# Mutating an antibody Fv against a Pseudomonadaceae ABM domain protein

The target, an ABM domain-containing protein from Pseudomonadaceae: MSIALFATLSPLPEHREVVLQALEALVQGTRNEPGNLRYDLYAGDDGSLQLHELYRDQAAIDAHRASPHYLAFREAAVAGGWMAAPTQVVQAVPVNVAQG

The starting antibody Fv: VH: DVQLQESGPSLVKPSQTLSLTCSVTGDSISDNIWSWIRKFPGNRLEYMGYVDILGETYYNPSLKSRISITRDTSKNQYYLDLNSVTTEDTATYYCANNGFDYWGQGTLVTVSA VL: DIVLTQSPATLSVTPGNSVSLSCRASQSVFVFLHWYQQKSHESPRLLIKFLSILNSGIPSRFSGSGSGTDFTLSINSVETEDFGMYFCQQLVIVPYTFGGGTKLEIK

Predicted starting complex, target first:
């Protein structure tokens, strides 16, 4: 059963552009993961950045969170002080999902 | 603070396996990604591979199937094995953490008959 | 593999003068570029991480700049302790390749 994640990133306004650039690298790396089925990035009207993620199973999520591209983004965000608040993640199961 | 230290033989004969140990203090080996890098004569650096938090590995395709990276969480060590070495594998070998802010001192391994 | 091209290969400078070292990537590495110093018989020392962030304990005369594919390490008022090799490394896609290095030497 596939698993969806909805992540809300809260960059400080002065760092939003650099976070977007760093997320481009994260998107590229994540889309190459065998267990990642979807990784879509959206810019929120409130300044947030939103990720819609879909994974084959829990093991695929664990692999993503252990990946060097995920950890590099996390380390860069901490080193740069980019975020105003911790990233919020909601896990969900597909109920009625359109084909991408 | 994190400290890394390479150990192993300084001389290896062609066709043998080069085996190195990286001992880590100040961090748990299971909490990070750990890399091997080597520097050839002439100052060329080559990224060799890593072992990740789950114990999964990445190996540079340039090394084909000759490389193996493993870890022993009880000893807080990780290891490099490079099979079927030639003189072209003569280099200084480094271990490093994922942030690359901590490196071992480096160990020169000479491959010679 | 992403190729990083460093120039010049050798840079001679009188202490007190400022220098800039170049690193050029074959494709965008975004902000995921590190700079290292390596002196004879030492391991690499991380100077600048993620394009422009000064690593802990590194003097402020070092700075990093650039974008995407073109990156610069600047050293204001070079000191005698700064002579040695300098390398860039990309961390966007494995293998995490390094540049060929720039040797900074006394003029």
């Amino acid at each position: 059963m596939s698993i969806a994640l909805f992540a809300t990133l809260s960059p400080l306004p002065e760092h939003r552009e650099v976070v977007l650039q760093a997320l481009e690298a994260l998107v590229q790396g994540t889309r190459n993961e065998p267990g990642n089925l979807r990784y879509d990035l959206y810019a929120g009207d409130d300044g947030s950045l939103q990720l819609h993620e879909l994974y084959r199973d829990q093991a695929a999520i664990d692999a993503h969170r252990a990946s060097p591209h995920y950890l590099a983004f996390r380390e860069a965000a901490v080193a740069g002080g980019w975020m105003a608040a911790p990233t919020q993640v909601v896990q969900a199961v597909p109920v009625n999902v359109a084909q991408g | 603070d994190v400290q890394l230290q390479e150990s192993g033989p300084s001389l290896v004969k062609p066709s043998q396996t080069l085996s190195l140990t990286c001992s880590v203090t100040g961090d748990s080996i299971s909490d990070n990604i750990w890399s091997w890098i080597r520097k050839f004569p002439g100052n060329r650096l080559e990224y060799m591979g890593y072992v990740d938090i789950l114990g999964e590995t990445y190996y540079n395709p340039s090394l084909k199937s000759r490389i193996s990276i493993t870890r022993d969480t009880s000893k807080n060590q990780y290891y490099l094995d490079l099979n079927s070495v030639t003189t072209e594998d003569t280099a200084t070998y480094y271990c490093a953490n994922n942030g690359f802010d901590y490196w071992g001192q480096g160990t020169l391994v000479t491959v010679s008959a | 593999d992403i190729v990083l091209t460093q120039s010049p290969a050798t840079l001679s400078v009188t202490p007190g003068n400022s220098v800039s070292l170049s690193c050029r990537a074959s494709q965008s590495v975004f902000v995921f570029l590190h700079w290292y110093q390596q002196k004879s018989h030492e391991s690499p020392r991380l100077l600048i991480k993620f394009l422009s962030i000064l690593n802990s304990g590194i003097p402020s005369r070092f700075s990093g700049s650039g974008s995407g594919t073109d990156f610069t390490l600047s050293i204001n008022s070079v000191e005698t302790e700064d002579f040695g090799m300098y390398f860039c490394q990309q961390l966007v896609i494995v293998p995490y390749t390094f540049g060929g290095g720039t040797k900074l030497e006394i003029k």

The site was mostly helical and rich in alanine, with one stretch running from Val18 to Gln28 and another from Asp62 to Trp82. Antibody residues carry the prefix H: (heavy chain) or L: (light chain) and are numbered sequentially along each chain, while target residues have no prefix. At the start, the heavy chain covered Ala66, Pro68 and Leu71, and the light chain covered Ala22, Glu24, Ala25, Ala72, Glu75, Ala76 and Ala79.

All structures and outcomes here were computed, and none was confirmed by experiment. Each design was made from, and compared with, the best one so far, called the parent.

## The heavy chain from Ala66 to Leu71

The first design carried H:I53L in CDR-H2, where the isoleucine had only grazed Ala66 and Leu71. Predicted affinity rose, and this design became the parent. H:Leu53 rested properly against Ala66. Leucine is the same size as isoleucine but branches farther from the backbone, so removing the branch at the beta carbon may have let the loop settle more comfortably.

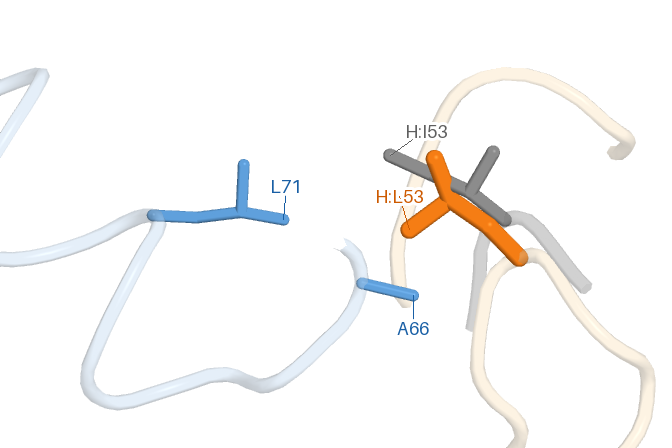
H:I53L beside Ala66 and Leu71, with the old side chain in gray, the new one in orange and target residues in blue. Throughout, dashed lines are the polar contacts of just the one model drawn; the discussion ignores those that don't recur across predictions.

H:I33W + H:Y50W changed two residues at Pro68. H:Ile33, in CDR-H1, had touched both Pro68 and Leu71, and H:Tyr50, in CDR-H2, had lain against Pro68. By the model, this design was far less likely to bind, and it could not be placed reliably on the target. Two tryptophans may have overcrowded the proline, although neither was tested alone.

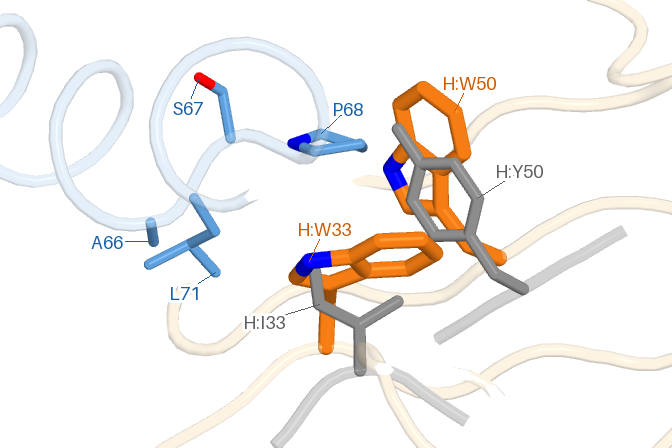
H:I33W + H:Y50W with Ala66, Ser67, Pro68 and Leu71.

## CDR-L2 and CDR-H2 at opposite ends of the site

L:L51I altered a CDR-L2 residue that had no lasting contact with the target. The design outperformed the parent in silico and replaced it, now carrying both H:I53L and L:L51I. L:Ile51 also stayed clear of the target, but its neighbor L:Phe50 gained a contact with Ala79. The benefit was probably indirect, coming from a small change in how the loop presented that ring.

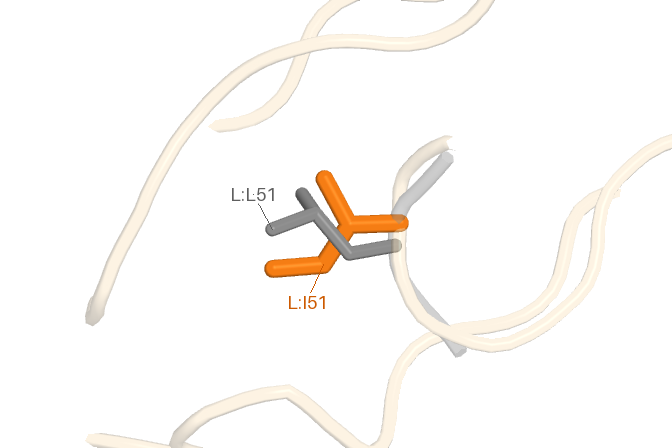
L:L51I, with no target residue near enough to be drawn.

In H:L54F + L:I53E, the heavy-chain leucine had lain against Asp62 and Ala66, and the light-chain isoleucine had covered Ala79. Predicted binding was sharply reduced, leaving no dependable model of the complex. Phenylalanine may have been too bulky, or glutamate may have paid a price for burying its charge against an alanine. The pairing could not separate these explanations.

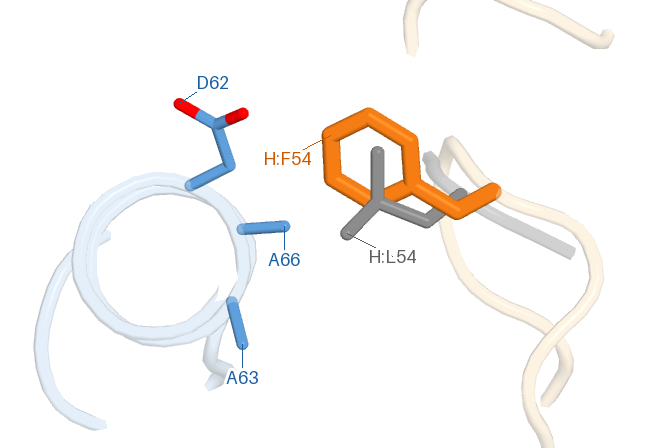
H:L54F near Asp62, Ala63 and Ala66, with the variant laid onto the parent's pose.

L:I53T changed only the isoleucine over Ala79. Predicted affinity fell. The threonine made just a glancing contact with the alanine. It keeps the beta branch but is shorter and more polar, which suggests that this position needed enough nonpolar length to reach the alanine's methyl group.

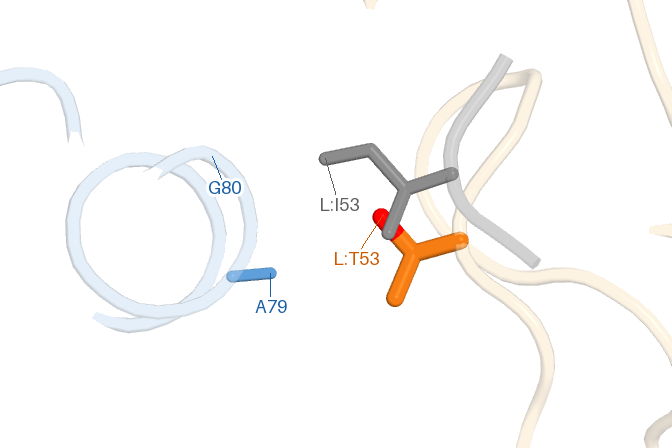
L:I53T with Ala79 and Gly80.

## The residues around Pro68 and Ala25

H:Y50F removed the hydroxyl from the tyrosine lying against Pro68. The design underperformed in silico. The phenylalanine still met Pro68, so the contacts did not explain the loss. The hydroxyl may have helped to orient the ring or suited a partly exposed location.

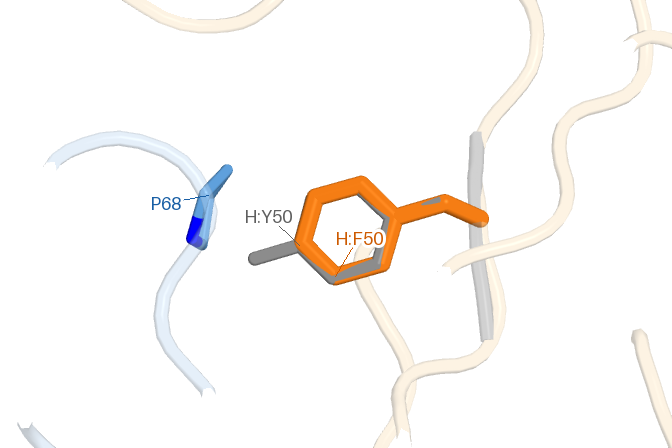
H:Y50F next to Pro68.

H:Y50S replaced the same tyrosine at Pro68 with a small residue that also bears a hydroxyl. Predicted binding was reduced. The serine had no steady hold on the target, H:Tyr58 picked up a contact with Pro68, and L:Phe30 lost its contact with Gln28. Aromatic rings pair well with proline, and neither a hydroxyl alone nor a substitute ring nearby appeared to make up for H:Tyr50.

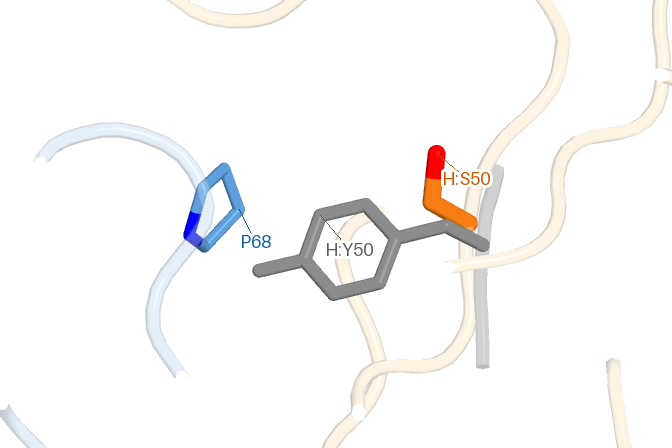
H:Y50S next to Pro68.

The next design was L:F30L + L:Y96L. In the parent, L:Phe30 of CDR-L1 spread across Gln21, Glu24, Ala25 and Gln28, while L:Tyr96 of CDR-L3 brushed Pro68. Predicted affinity fell steeply, and the model found no convincing arrangement for the complex. Losing both rings may have loosened the grip on both stretches of the site at once.

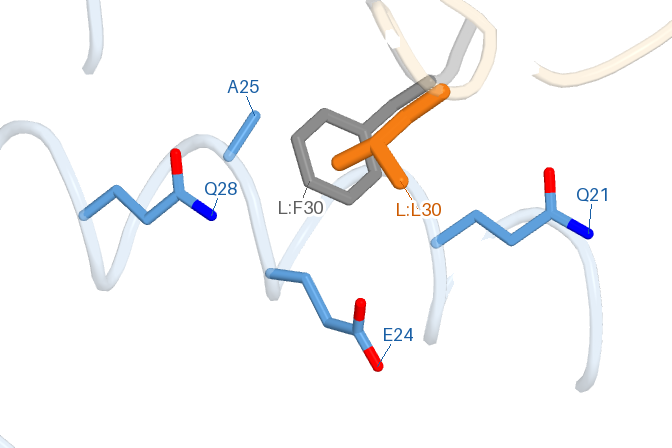
L:F30L with Gln21, Glu24, Ala25 and Gln28, the variant laid onto the parent's pose.

L:F30L was then made alone, again replacing the ring that reached from Gln21 to Gln28. The model rated it less likely to bind than the parent. Leucine kept Glu24 and Ala25 but lost both glutamines, and L:Phe32 lost a contact with Phe73. A broad, flat ring seemed better able to span successive helical turns. The loss was milder than in the double mutant, implying that L:Y96L had added to the damage there despite the tyrosine's faint contact.

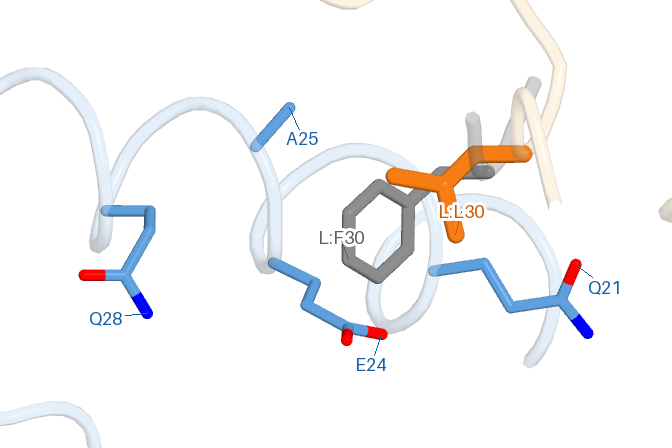
L:F30L with Gln21, Glu24, Ala25 and Gln28.

## Aromatic positions from Pro68 to Ala79

L:F50A cut away the CDR-L2 ring that had covered Glu75, Ala76 and Ala79. Predicted affinity dropped. The alanine reached only Ala76, and the whole Fv shifted. H:Ile33 left Pro68 and Leu71 for Ala66, H:Tyr50 lost Pro68, H:Leu53 met Asp62, and H:Leu54 met Ala59. L:Phe50 therefore seemed to help position both chains, and the new contacts did not compensate for its removal.

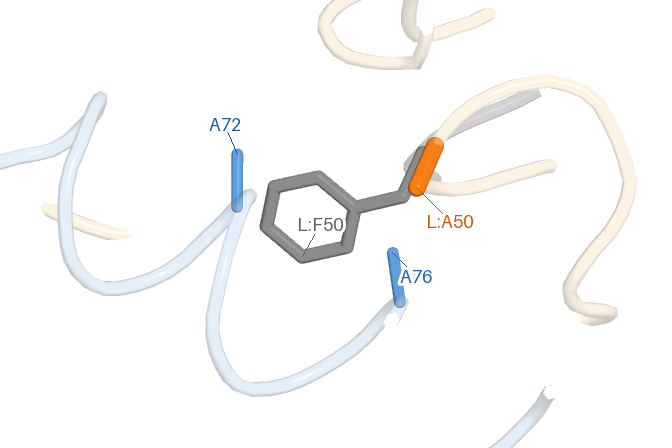
L:F50A with Ala72 and Ala76, the parent laid onto the new pose.

L:F32W + L:F50H exchanged two light-chain rings. L:Phe32, in CDR-L1, had bridged the two stretches through Ala22, Ala25, Ala72 and Phe73, and L:Phe50 had lain along Glu75, Ala76 and Ala79. This design underperformed badly in silico, with no trustworthy binding position. Tryptophan may have been too large for the space between the helices, and histidine too polar for the alanines, but their separate effects remained unknown.

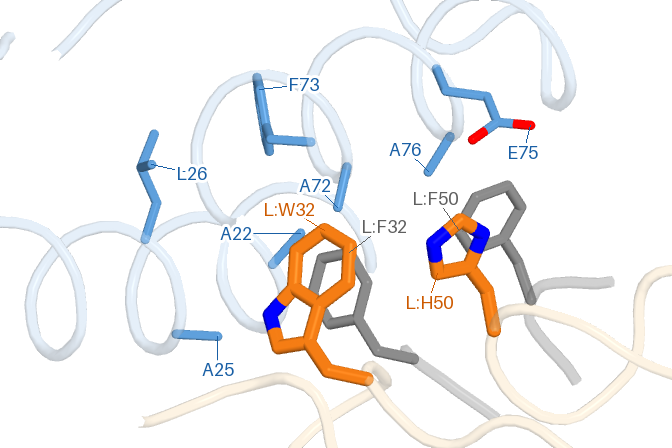
L:F32W + L:F50H among Ala22, Ala25, Leu26, Ala72, Phe73, Glu75 and Ala76.

Back on the heavy chain, H:Y50R put arginine in place of the tyrosine at Pro68. Predicted binding was greatly reduced, and the model could not settle on a complex. Proline offers nothing to balance a positive charge, so partly burying one there was probably more costly than either the phenylalanine or the serine had been.

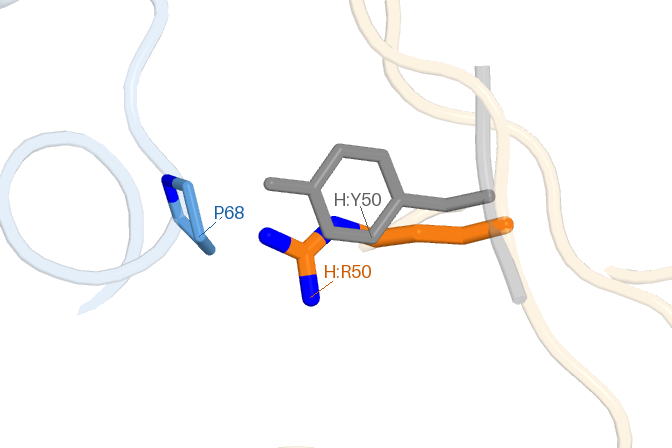
H:Y50R next to Pro68.

L:F50R introduced arginine where the light-chain phenylalanine had touched Glu75, Ala76 and Ala79. The result was far less likely to bind, by the model, and its placement was uncertain. A salt bridge to Glu75 might have looked attractive, but the rest of this patch was alanine. Together with L:F50A, the result suggested that the position needed broad nonpolar cover.

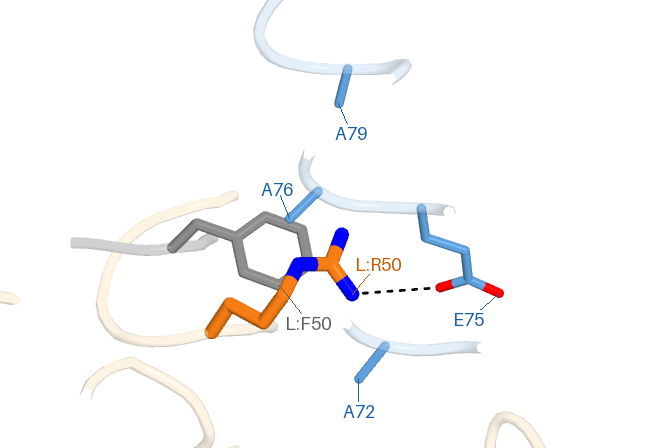
L:F50R with Ala72, Glu75, Ala76 and Ala79.

## The light chain near Ala79 and Ala25

L:K49L changed a framework lysine just before CDR-L2 that had lightly touched Ala79. Predicted affinity declined. Leucine touched Ala79 just as lightly, so the contacts gave no explanation. The lysine may have supported the loop or contributed a favorable charge near this acidic target.

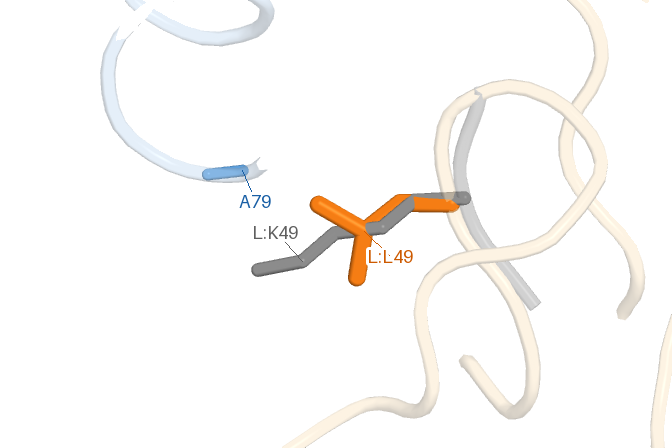
L:K49L near Ala79.

L:F30W + L:F50R replaced the ring spanning Gln21 to Gln28 and the ring spanning Glu75 to Ala79. Predicted binding fell far below the parent's, and no reliable complex emerged. L:F50R had done much the same alone, so the design revealed little about tryptophan at L:30, except that it did not rescue the arginine.

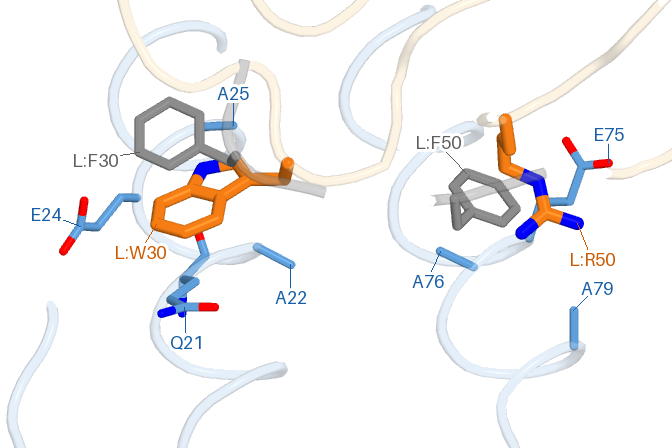
L:F30W + L:F50R with Gln21, Ala22, Glu24, Ala25, Glu75, Ala76 and Ala79.

## The loops near Ala66 and Glu75

H:L53S + L:S52N combined mutations in CDR-H2 and CDR-L2. H:Leu53 had rested on Ala66, whereas L:Ser52 had no regular target contact. Predicted binding was improved, and the design became the parent, with L:L51I retained. H:Ser53 only skimmed Ala66 and L:Asn52 stayed off the target, but H:Asn98 in CDR-H3 gained a hydrogen bond to Glu75.

A subtle adjustment of the loops may have allowed that bond, though neither mutation could be credited individually. Close contact between H:53 and Ala66 appeared to be dispensable. Serine, like leucine, lacks the beta branch of the original isoleucine.

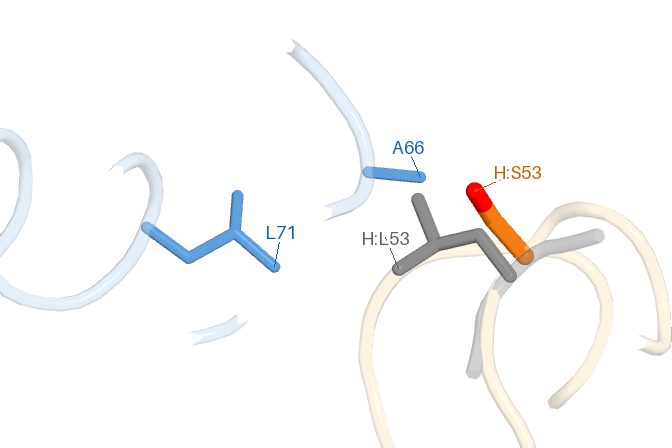
H:L53S with Ala66 and Leu71.

H:N32L + H:G99H was made on this new parent, where H:Asn32 in CDR-H1 grazed Leu71 and Glu75, and H:Gly99 in CDR-H3 grazed Glu75. Predicted binding was essentially unchanged, and the parent was kept. H:Leu32 settled against Leu71, and H:His99 both leaned on Glu75 and hydrogen-bonded to it, but the bond from H:Asn98 disappeared. One donor seemed to have been traded for another, and the added contacts brought no clear gain.

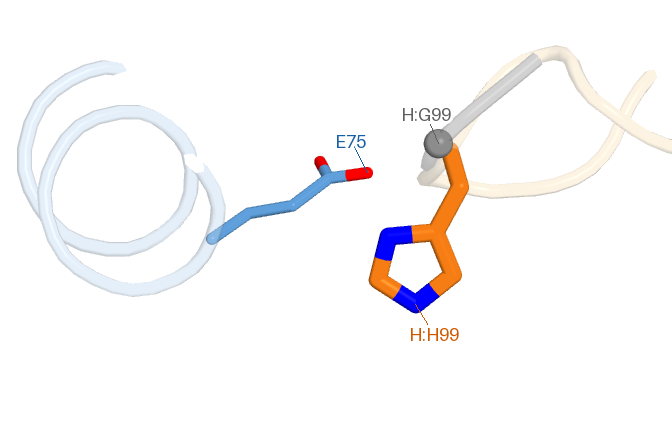
H:G99H beside Glu75.

## What the target wants from a binder

The best design was the one produced by H:L53S + L:S52N. It differed from the start by H:I53S + L:L51I + L:S52N, and had a much higher predicted affinity and a confidently modelled interface.

Its sequence: VH: DVQLQESGPSLVKPSQTLSLTCSVTGDSISDNIWSWIRKFPGNRLEYMGYVDSLGETYYNPSLKSRISITRDTSKNQYYLDLNSVTTEDTATYYCANNGFDYWGQGTLVTVSA VL: DIVLTQSPATLSVTPGNSVSLSCRASQSVFVFLHWYQQKSHESPRLLIKFINILNSGIPSRFSGSGSGTDFTLSINSVETEDFGMYFCQQLVIVPYTFGGGTKLEIK

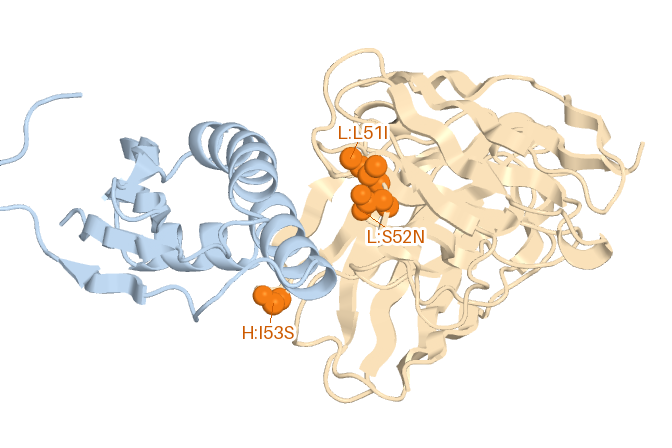
The complete final complex, with the target in pale blue, the Fv in pale orange and side chains that differ from the start as orange spheres.

The predictions favored broad aromatic side chains over this alanine-rich surface. Phenylalanine was preferred to leucine at L:30, across Gln21 to Gln28, and to alanine or arginine at L:50, across Glu75 to Ala79. At H:50, tyrosine against Pro68 did better than every replacement tried. Isoleucine at L:53 was preferred to threonine over Ala79, and lysine at L:49 to leucine.

L:Phe32 between the helices, H:Ile33 on Pro68 and Leu71, and H:Leu54 on Asp62 and Ala66 also carried the interface. They were mutated only in pairs, so their exact requirements were less certain. Glu75 accepted a hydrogen bond from CDR-H3, with asparagine at H:98 and histidine at H:99 appearing in designs of similar predicted affinity.

The predictions argued against shrinking the central rings, placing arginine at H:50 or L:50, or changing several main contact residues together. They favored keeping that core and making modest changes beside it, at H:53 and in the part of CDR-L2 that did not touch the target.